The target was an ArsR family transcriptional regulator from Halobacteria, possibly a single domain of the protein.

Target sequence: MGDSEDSDDERDDTGKFTEKYPASAFLDALRNLGGAAGTADVADEIGCPQRTAYHRLSNLRDDGQIDSRQVGGAMLWVVENGG

Starting nanobody, numbered sequentially along the chain: QVQLQESGGGLVQAGGSLKLSCTASGLTSDIIRLGWFRQIARKKREFVASIGLSTGYTNYLDSVKGRFIISRDDAKNTLYLQMNSLKPEDTAVYYCAAAVFGGGGGRSGGYVYWGQGTQVTVSS

The two are predicted to dock like this:
Amino acid sequence: MGDSEDSDDERDDTGKFTEKYPASAFLDALRNLGGAAGTADVADEIGCPQRTAYHRLSNLRDDGQIDSRQVGGAMLWVVENGG
Amino acid sequence: QVQLQESGGGLVQAGGSLKLSCTASGLTSDIIRLGWFRQIARKKREFVASIGLSTGYTNYLDSVKGRFIISRDDAKNTLYLQMNSLKPEDTAVYYCAAAVFGGGGGRSGGYVYWGQGTQVTVSS
Repeated sequence: MGDSEDSDDERDDTGKFTEKYPASAFLDALRNLGGAAGTADVADEIGCPQRTAYHRLSNLRDDGQIDSRQVGGAMLWVVENGG
Repeated sequence: QVQLQESGGGLVQAGGSLKLSCTASGLTSDIIRLGWFRQIARKKREFVASIGLSTGYTNYLDSVKGRFIISRDDAKNTLYLQMNSLKPEDTAVYYCAAAVFGGGGGRSGGYVYWGQGTQVTVSS
């Protein structure tokens, strides 16, 4: 099994790519965890590698959908309140 | 040091209401949620409700949705659980708890600080 662990996509039985870990699942995971969680918490909730969770959460942050901050040397991801 | 203390338990008739309080002190910056758990006799402790400290997001056990309301008064460092339409099945020791991030375990995970518990008894 030589597949790269950097790939978030899989092929289905027809050879078409499907998204194994859609970005929306990471936002839902944060909400289910109380709106704030560490990378390891989100990875555990999803069932994906921590590197995958970090990448997806970083993209959500760069898109403006969540924030992050350092707490005791660890990254904490925080959803914005919809107000 | 983190300290949690519940109050407000007691005996109540089915259909009645009760409001639990939990005073919290010494909360550290890695604590991200406060929650209520309950232990029904001869069963494992179960998650009841939680509130995110910075986000205000709430989560509820399905069987209490619409009947129980978790809330927090930041000025008093007090967590509340308003319990309405109580049923005999809600009889349990209720625990206030605080969760740190990074340990996994889903919405019930990371709870490492616990109060002593307060008994709620719902008579039919």

All structures and outcomes here were computed rather than measured, so every statement about binding is a prediction drawn from a modeled interface.

## Variant 1: S29A

S29A, in the binder's CDR1, was predicted to be neutral. Serine only grazed the target's V71, and alanine did the same, suggesting that the hydroxyl contributed little. Elsewhere, the binder's R33 and N59 picked up packing against the target's G34 and N32, respectively, with no evident benefit. The starting design remained the parent sequence.

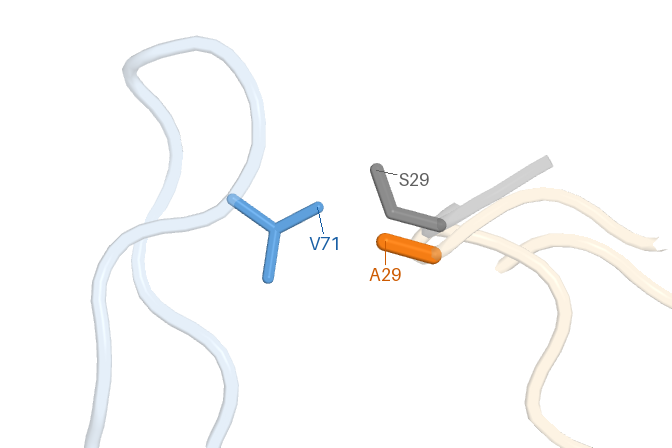
S29A near the target's V71, with the old side chain in gray, the new one in orange and target residues in blue. The close-ups each come from a single predicted structure, whose polar contacts are dashed; some don't hold up in repeat predictions, and the text doesn't count them.

## Variant 2: F101G

F101G, in CDR3, came out far behind in the prediction. The phenylalanine had packed against the target's G38 and against V71, A74 and L76, a hydrophobic patch on its strands. With glycine, the binder could not be placed reliably on the target, probably because nothing was left to cover that patch. The substitution was discarded.

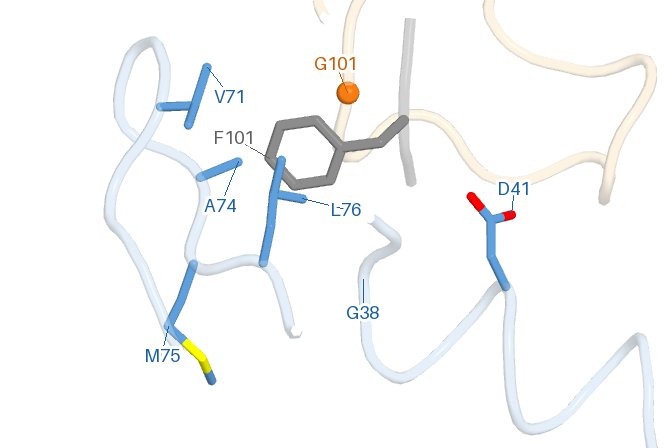
F101G with the target's G38, V71, A74 and L76.

## Variant 3: Y57R+F101L

Y57R+F101L was predicted to impair binding severely. In CDR2, Y57 had rested on the target's R31, G34, G35 and V79, while F101 covered the hydrophobic patch. The variant had no convincing bound arrangement. Arginine may have been unwelcome beside the positively charged R31, and leucine may have been a poor substitute for a flat ring, but their effects could not be separated. Neither was kept.

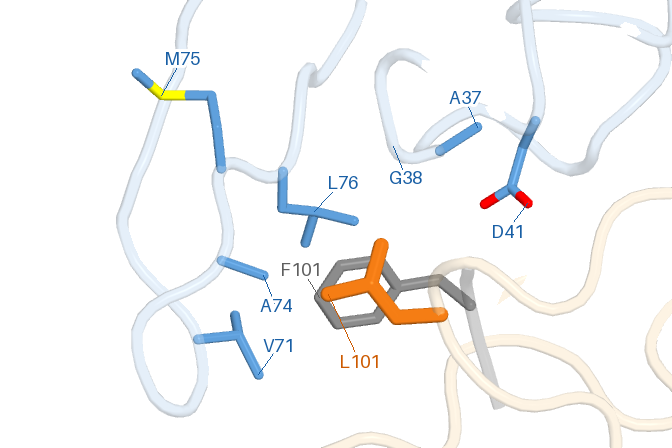
F101L with the target's G38, V71, A74 and L76.

## Variant 4: I32V+G103F

I32V+G103F was predicted to be beneficial. In CDR1, I32 had packed against the target's L76; the smaller valine kept that contact and also met A36. In CDR3, G103 had hydrogen-bonded through its backbone to the target's D41, and phenylalanine preserved this bond without adding packing of its own.

The binder's R33 also gained contact with the target's G34, while Y57 gained a hydrogen bond to R31 and packing against G82. The interface may have settled more closely, although neither substitution could be credited alone. Both entered the parent sequence.

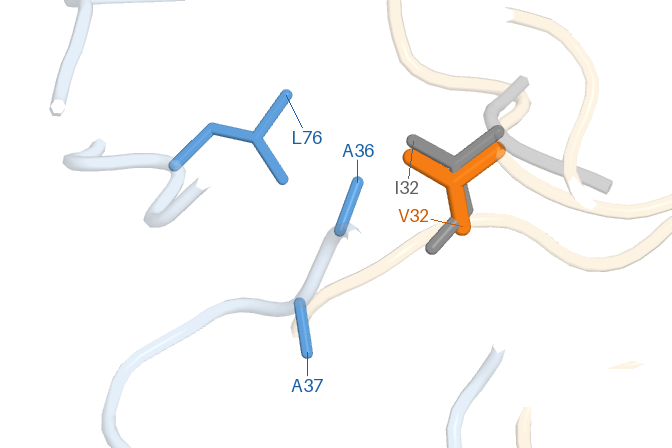
I32V with the target's A36, A37 and L76.

## Variant 5: G105S

G105S, in CDR3, gave a large predicted loss. The backbone of G105 had hydrogen-bonded to D44 on a target helix, and with serine the model found no dependable binding position. Glycine can adopt backbone angles that other residues disfavor and leaves room for a close approach, either of which may have mattered here. G105 was retained.

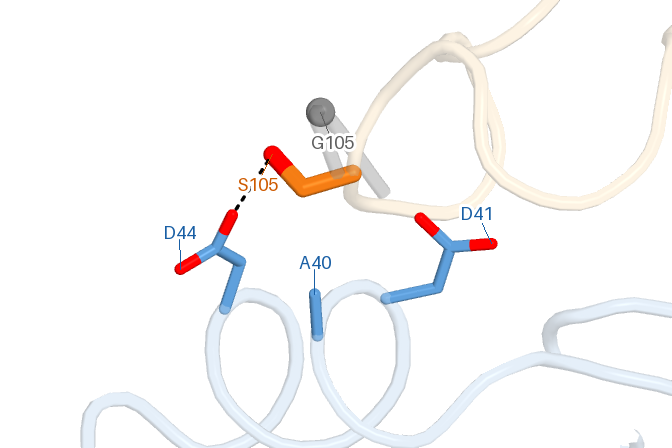
G105S with the target's A40, D41 and D44.

## Variant 6: F101V

F101V was predicted to be strongly deleterious. Valine still touched the target's L76 but gave up phenylalanine's contacts with G38, V71 and A74. A new hydrogen bond from the binder's S54 to the target's R69 did not compensate. Together with F101G, this suggested that the position needed a side chain large enough to span the patch, as well as a hydrophobic one. The parent sequence kept F101.

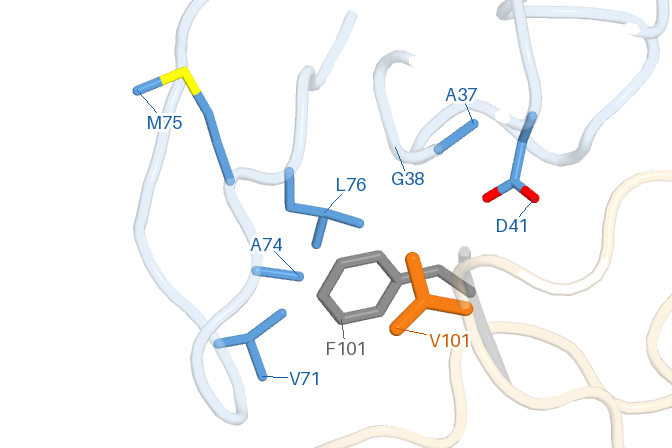
F101V with the target's G38, V71, A74 and L76.

## Variant 7: R33V+R107K

R33V+R107K fell far behind in the prediction and yielded no reliable complex. In CDR1, R33 had hydrogen-bonded to the backbone of the target's L33 and packed against L33 and G34. In CDR3, R107 had only brushed the target's N32, L33 and E45. Valine cannot supply a side-chain hydrogen bond, whereas lysine retains a positive charge, making R33V the more plausible cause, though it was not isolated. Both arginines stayed.

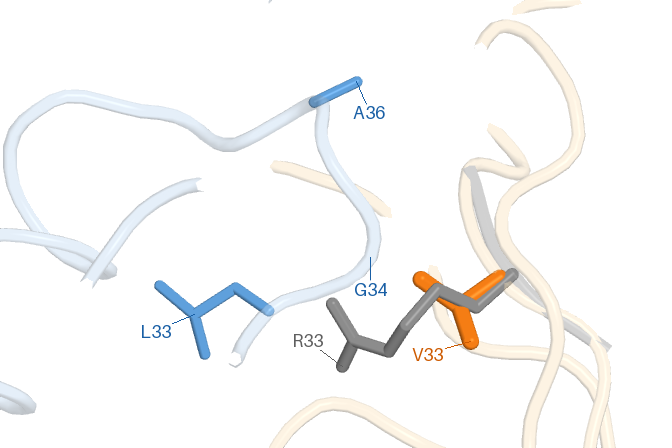
R33V laid onto the parent's pose, with the target's L33, G34 and A36.

## Variant 8: G52A+G56A

G52A+G56A, both in CDR2, left predicted binding essentially unchanged. G52 had lain at the edge of contact with the target's G34, and A52 lightly touched G34, G35 and A36. G56 had skimmed the target's G83, whereas A56 formed a backbone hydrogen bond to N81.

Neighboring contacts shifted. The binder's T55 traded its interactions with the target's G34 and G35 for packing on V78 and a hydrogen bond to the V79 backbone. R33 gained a bond to the target's A36 backbone, while Y57 lost its bond to R31. These exchanges apparently canceled out, and the pair was not carried forward.

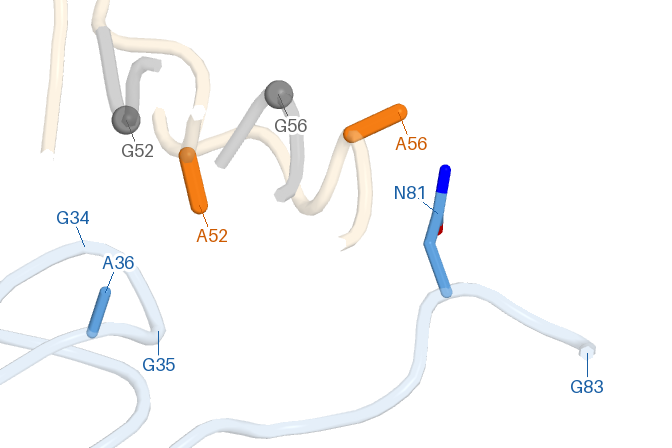
G52A+G56A with the target's G34, G35, A36, N81 and G83.

## Variant 9: Y57S

Y57S was predicted to impair binding sharply. Tyrosine had hydrogen-bonded to the target's R31 and packed across R31, G34, G35, V79 and G82; with serine, no credible complex emerged. Glycines leave the target's backbone exposed, offering a surface against which a ring can lie flat. Serine kept a hydroxyl but presumably lacked the reach and area to do the same job, and it was dropped.

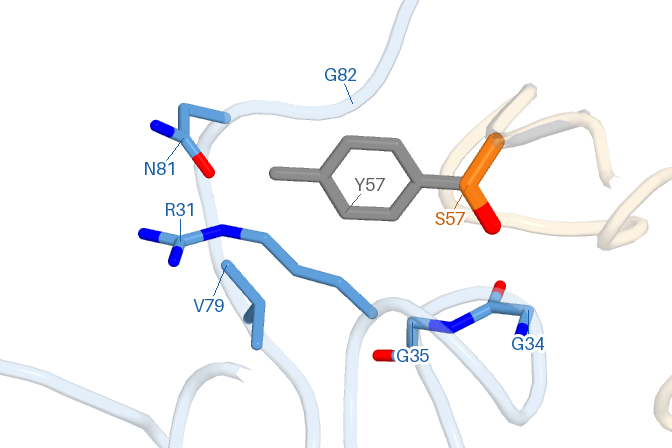
Y57S laid onto the parent's pose, with the target's R31, G34, G35 and V79.

## Variant 10: G106A

G106A, in CDR3, was a large predicted loss. Glycine had made only faint contact with the target's L33, D44 and E45. Alanine packed against E45, and the binder's F101 gained contact with the target's A37, so the contacts did not explain the result. The added methyl group may have strained the glycine-rich loop. The parent sequence was unchanged.

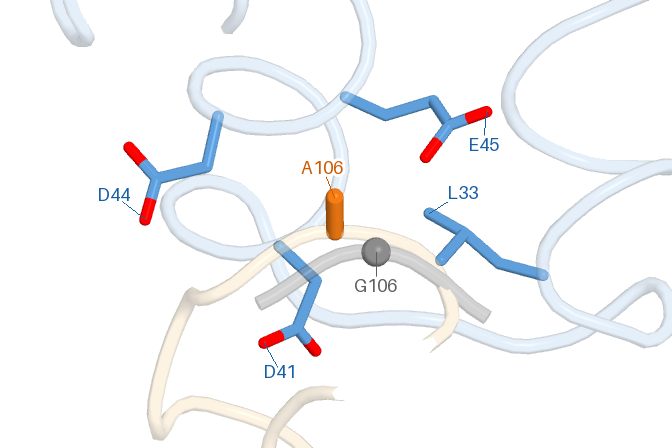
G106A with the target's L33, D41, D44 and E45.

## Variant 11: Y57F+G102A

Y57F+G102A was predicted to be highly deleterious, and its placement on the target was uncertain. Phenylalanine preserved the ring at binder position 57 but lacked the hydroxyl, the likely partner in the hydrogen bond to the target's R31. Alanine added a methyl group at position 102, whose backbone had bonded to the target's D41. Either could have been responsible, so this did not establish a need for the hydroxyl. Neither was adopted.

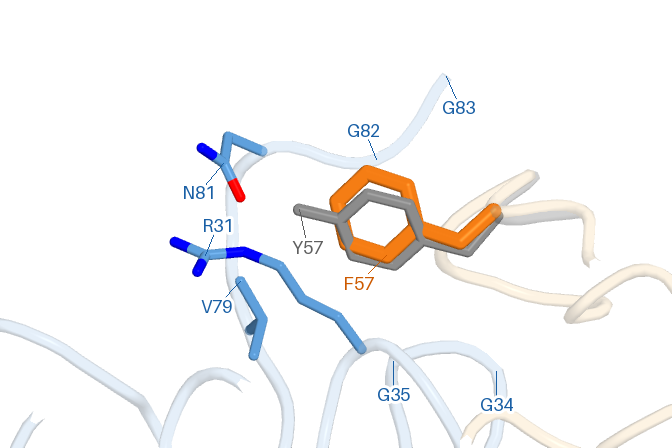
Y57F laid onto the parent's pose, with the target's R31, G34, G35 and V79.

## Variant 12: D30G+R107S

D30G+R107S came out far behind in the prediction, with no well-defined binding mode. D30, in CDR1, had been marginally in contact with the target's V71, and R107 with N32, L33 and E45. Such light contacts did not account for the loss. Altered loop shape or removal of a positive charge near the acidic helix might have contributed. Both substitutions were set aside.

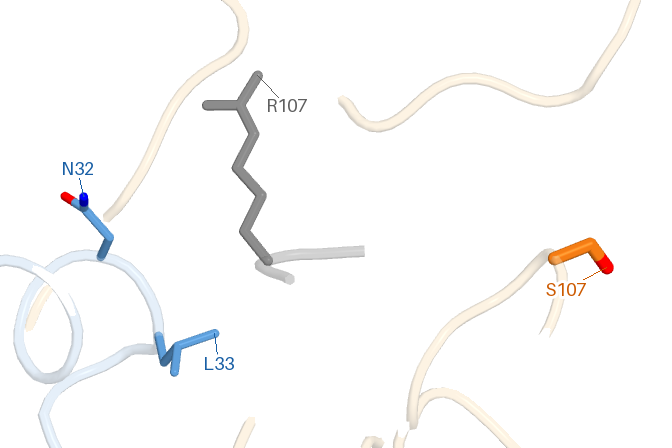
R107S laid onto the parent's pose, with the target's N32 and L33.

## Variant 13: S29T+G102S

S29T+G102S was predicted to impair binding greatly. Threonine at position 29 grazed the target's V71 just as serine had. S102, however, lost glycine's backbone hydrogen bond to the target's D41 and made no lasting contact. The binder's F103 also lost its bond to D41, which was taken up instead by the backbones of G105 and G106. R107 gained packing on the target's N32, and Y57 lost contact with G82.

CDR3 appeared to have slipped along the helix, pointing to G102S as the likelier cause without proving it. The parent sequence stayed as it was.

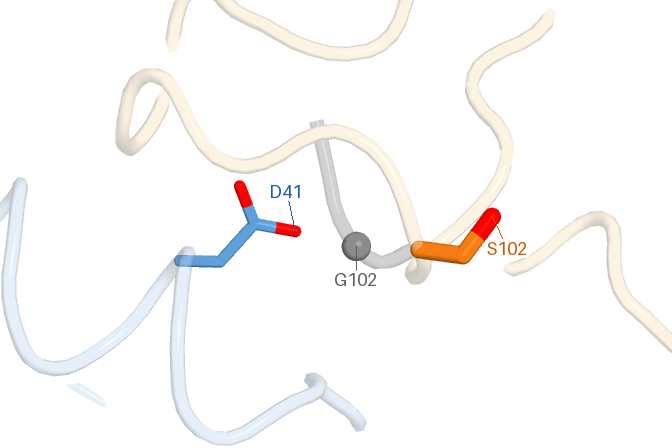
G102S with the target's D41.

## Variant 14: T55Y

T55Y, in CDR2, came out ahead in the prediction. Threonine had packed against the target's G35 and hydrogen-bonded to the backbones of G34 and G83. Tyrosine gave up those bonds but kept G35 and reached the target's strands, packing on V78 and hydrogen-bonding to R69.

The binder's Y57 lost its bond to the target's R31 and its contact with G82, and F101 lost contact with G38. A ring covering nonpolar surface, with a polar tip near R69, apparently outweighed these costs. T55Y joined the parent sequence.

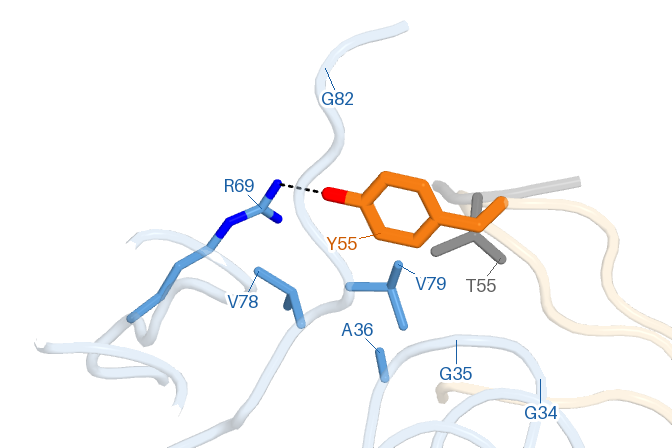
T55Y with the target's G34, G35, R69 and V78.

## Variant 15: Y57A

Y57A was predicted to be deleterious. Of tyrosine's contacts with the target's R31, G34, G35 and V79, alanine kept only G34. The binder's N59 also lost its packing on the target's N32, and R107 lost a backbone hydrogen bond to E45, although F101 regained G38.

As with Y57S, the missing ring was the likely cause. The smaller loss here might have reflected support from Y55, but both the substitution and the parent differed. Y57 was retained.

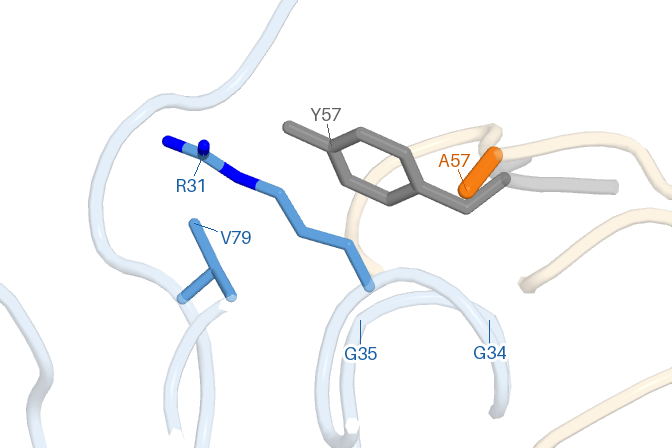
Y57A with the target's R31, G34, G35 and V79.

## Variant 16: S54E

S54E, in CDR2, was predicted to improve binding. Serine had made no persistent contact with the target, whereas the longer, negatively charged glutamate formed a salt bridge with its R69. The binder's Y55 also gained packing against the target's E80, and Y57 gained a hydrogen bond to it. Charge pairing at a previously unused position probably drove the gain, and S54E was carried forward.

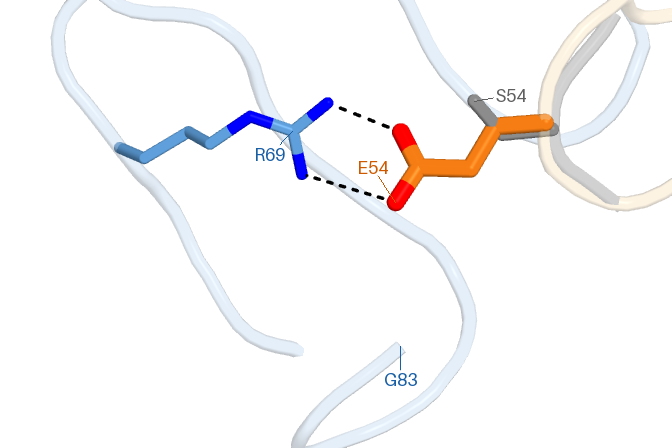
S54E with the target's R69 and G83.

## Final design and what the predictions favored

The best design carried I32V+S54E+T55Y+G103F. It came out far ahead of the starting nanobody in the prediction, and its interface was modeled with confidence.

Final sequence: QVQLQESGGGLVQAGGSLKLSCTASGLTSDIVRLGWFRQIARKKREFVASIGLEYGYTNYLDSVKGRFIISRDDAKNTLYLQMNSLKPEDTAVYYCAAAVFGFGGGRSGGYVYWGQGTQVTVSS

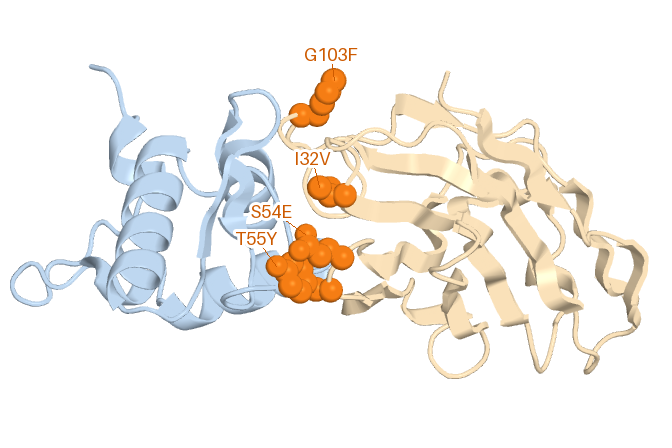
The final complex, with the target in pale blue, the binder in pale orange and side chains that differ from the start as orange spheres.

The predictions favored large aromatic side chains on the target's strands and adjoining glycine-rich loop. The binder's F101 covered V71, A74 and L76, with V32 also against L76. Y57 lay across R31, G34, G35 and V79, and Y55 across G35, V78 and E80. Among polar contacts, an acidic residue at binder position 54 suited the target's R69. R33 and N59 bonded to the target's backbone at L33 and N32, and R107 formed a salt bridge with E45, although none of those binder residues was varied alone.

At the target's acidic helix, the predictions favored backbone hydrogen bonds, from binder positions 102 to 104 to D41 and from 105 to D44. Position 103 accommodated phenylalanine, but glycine was preferred at 105 and 106, and probably at 102. The changes to avoid were adding even small side chains at those glycines and shrinking the rings at 57 or 101.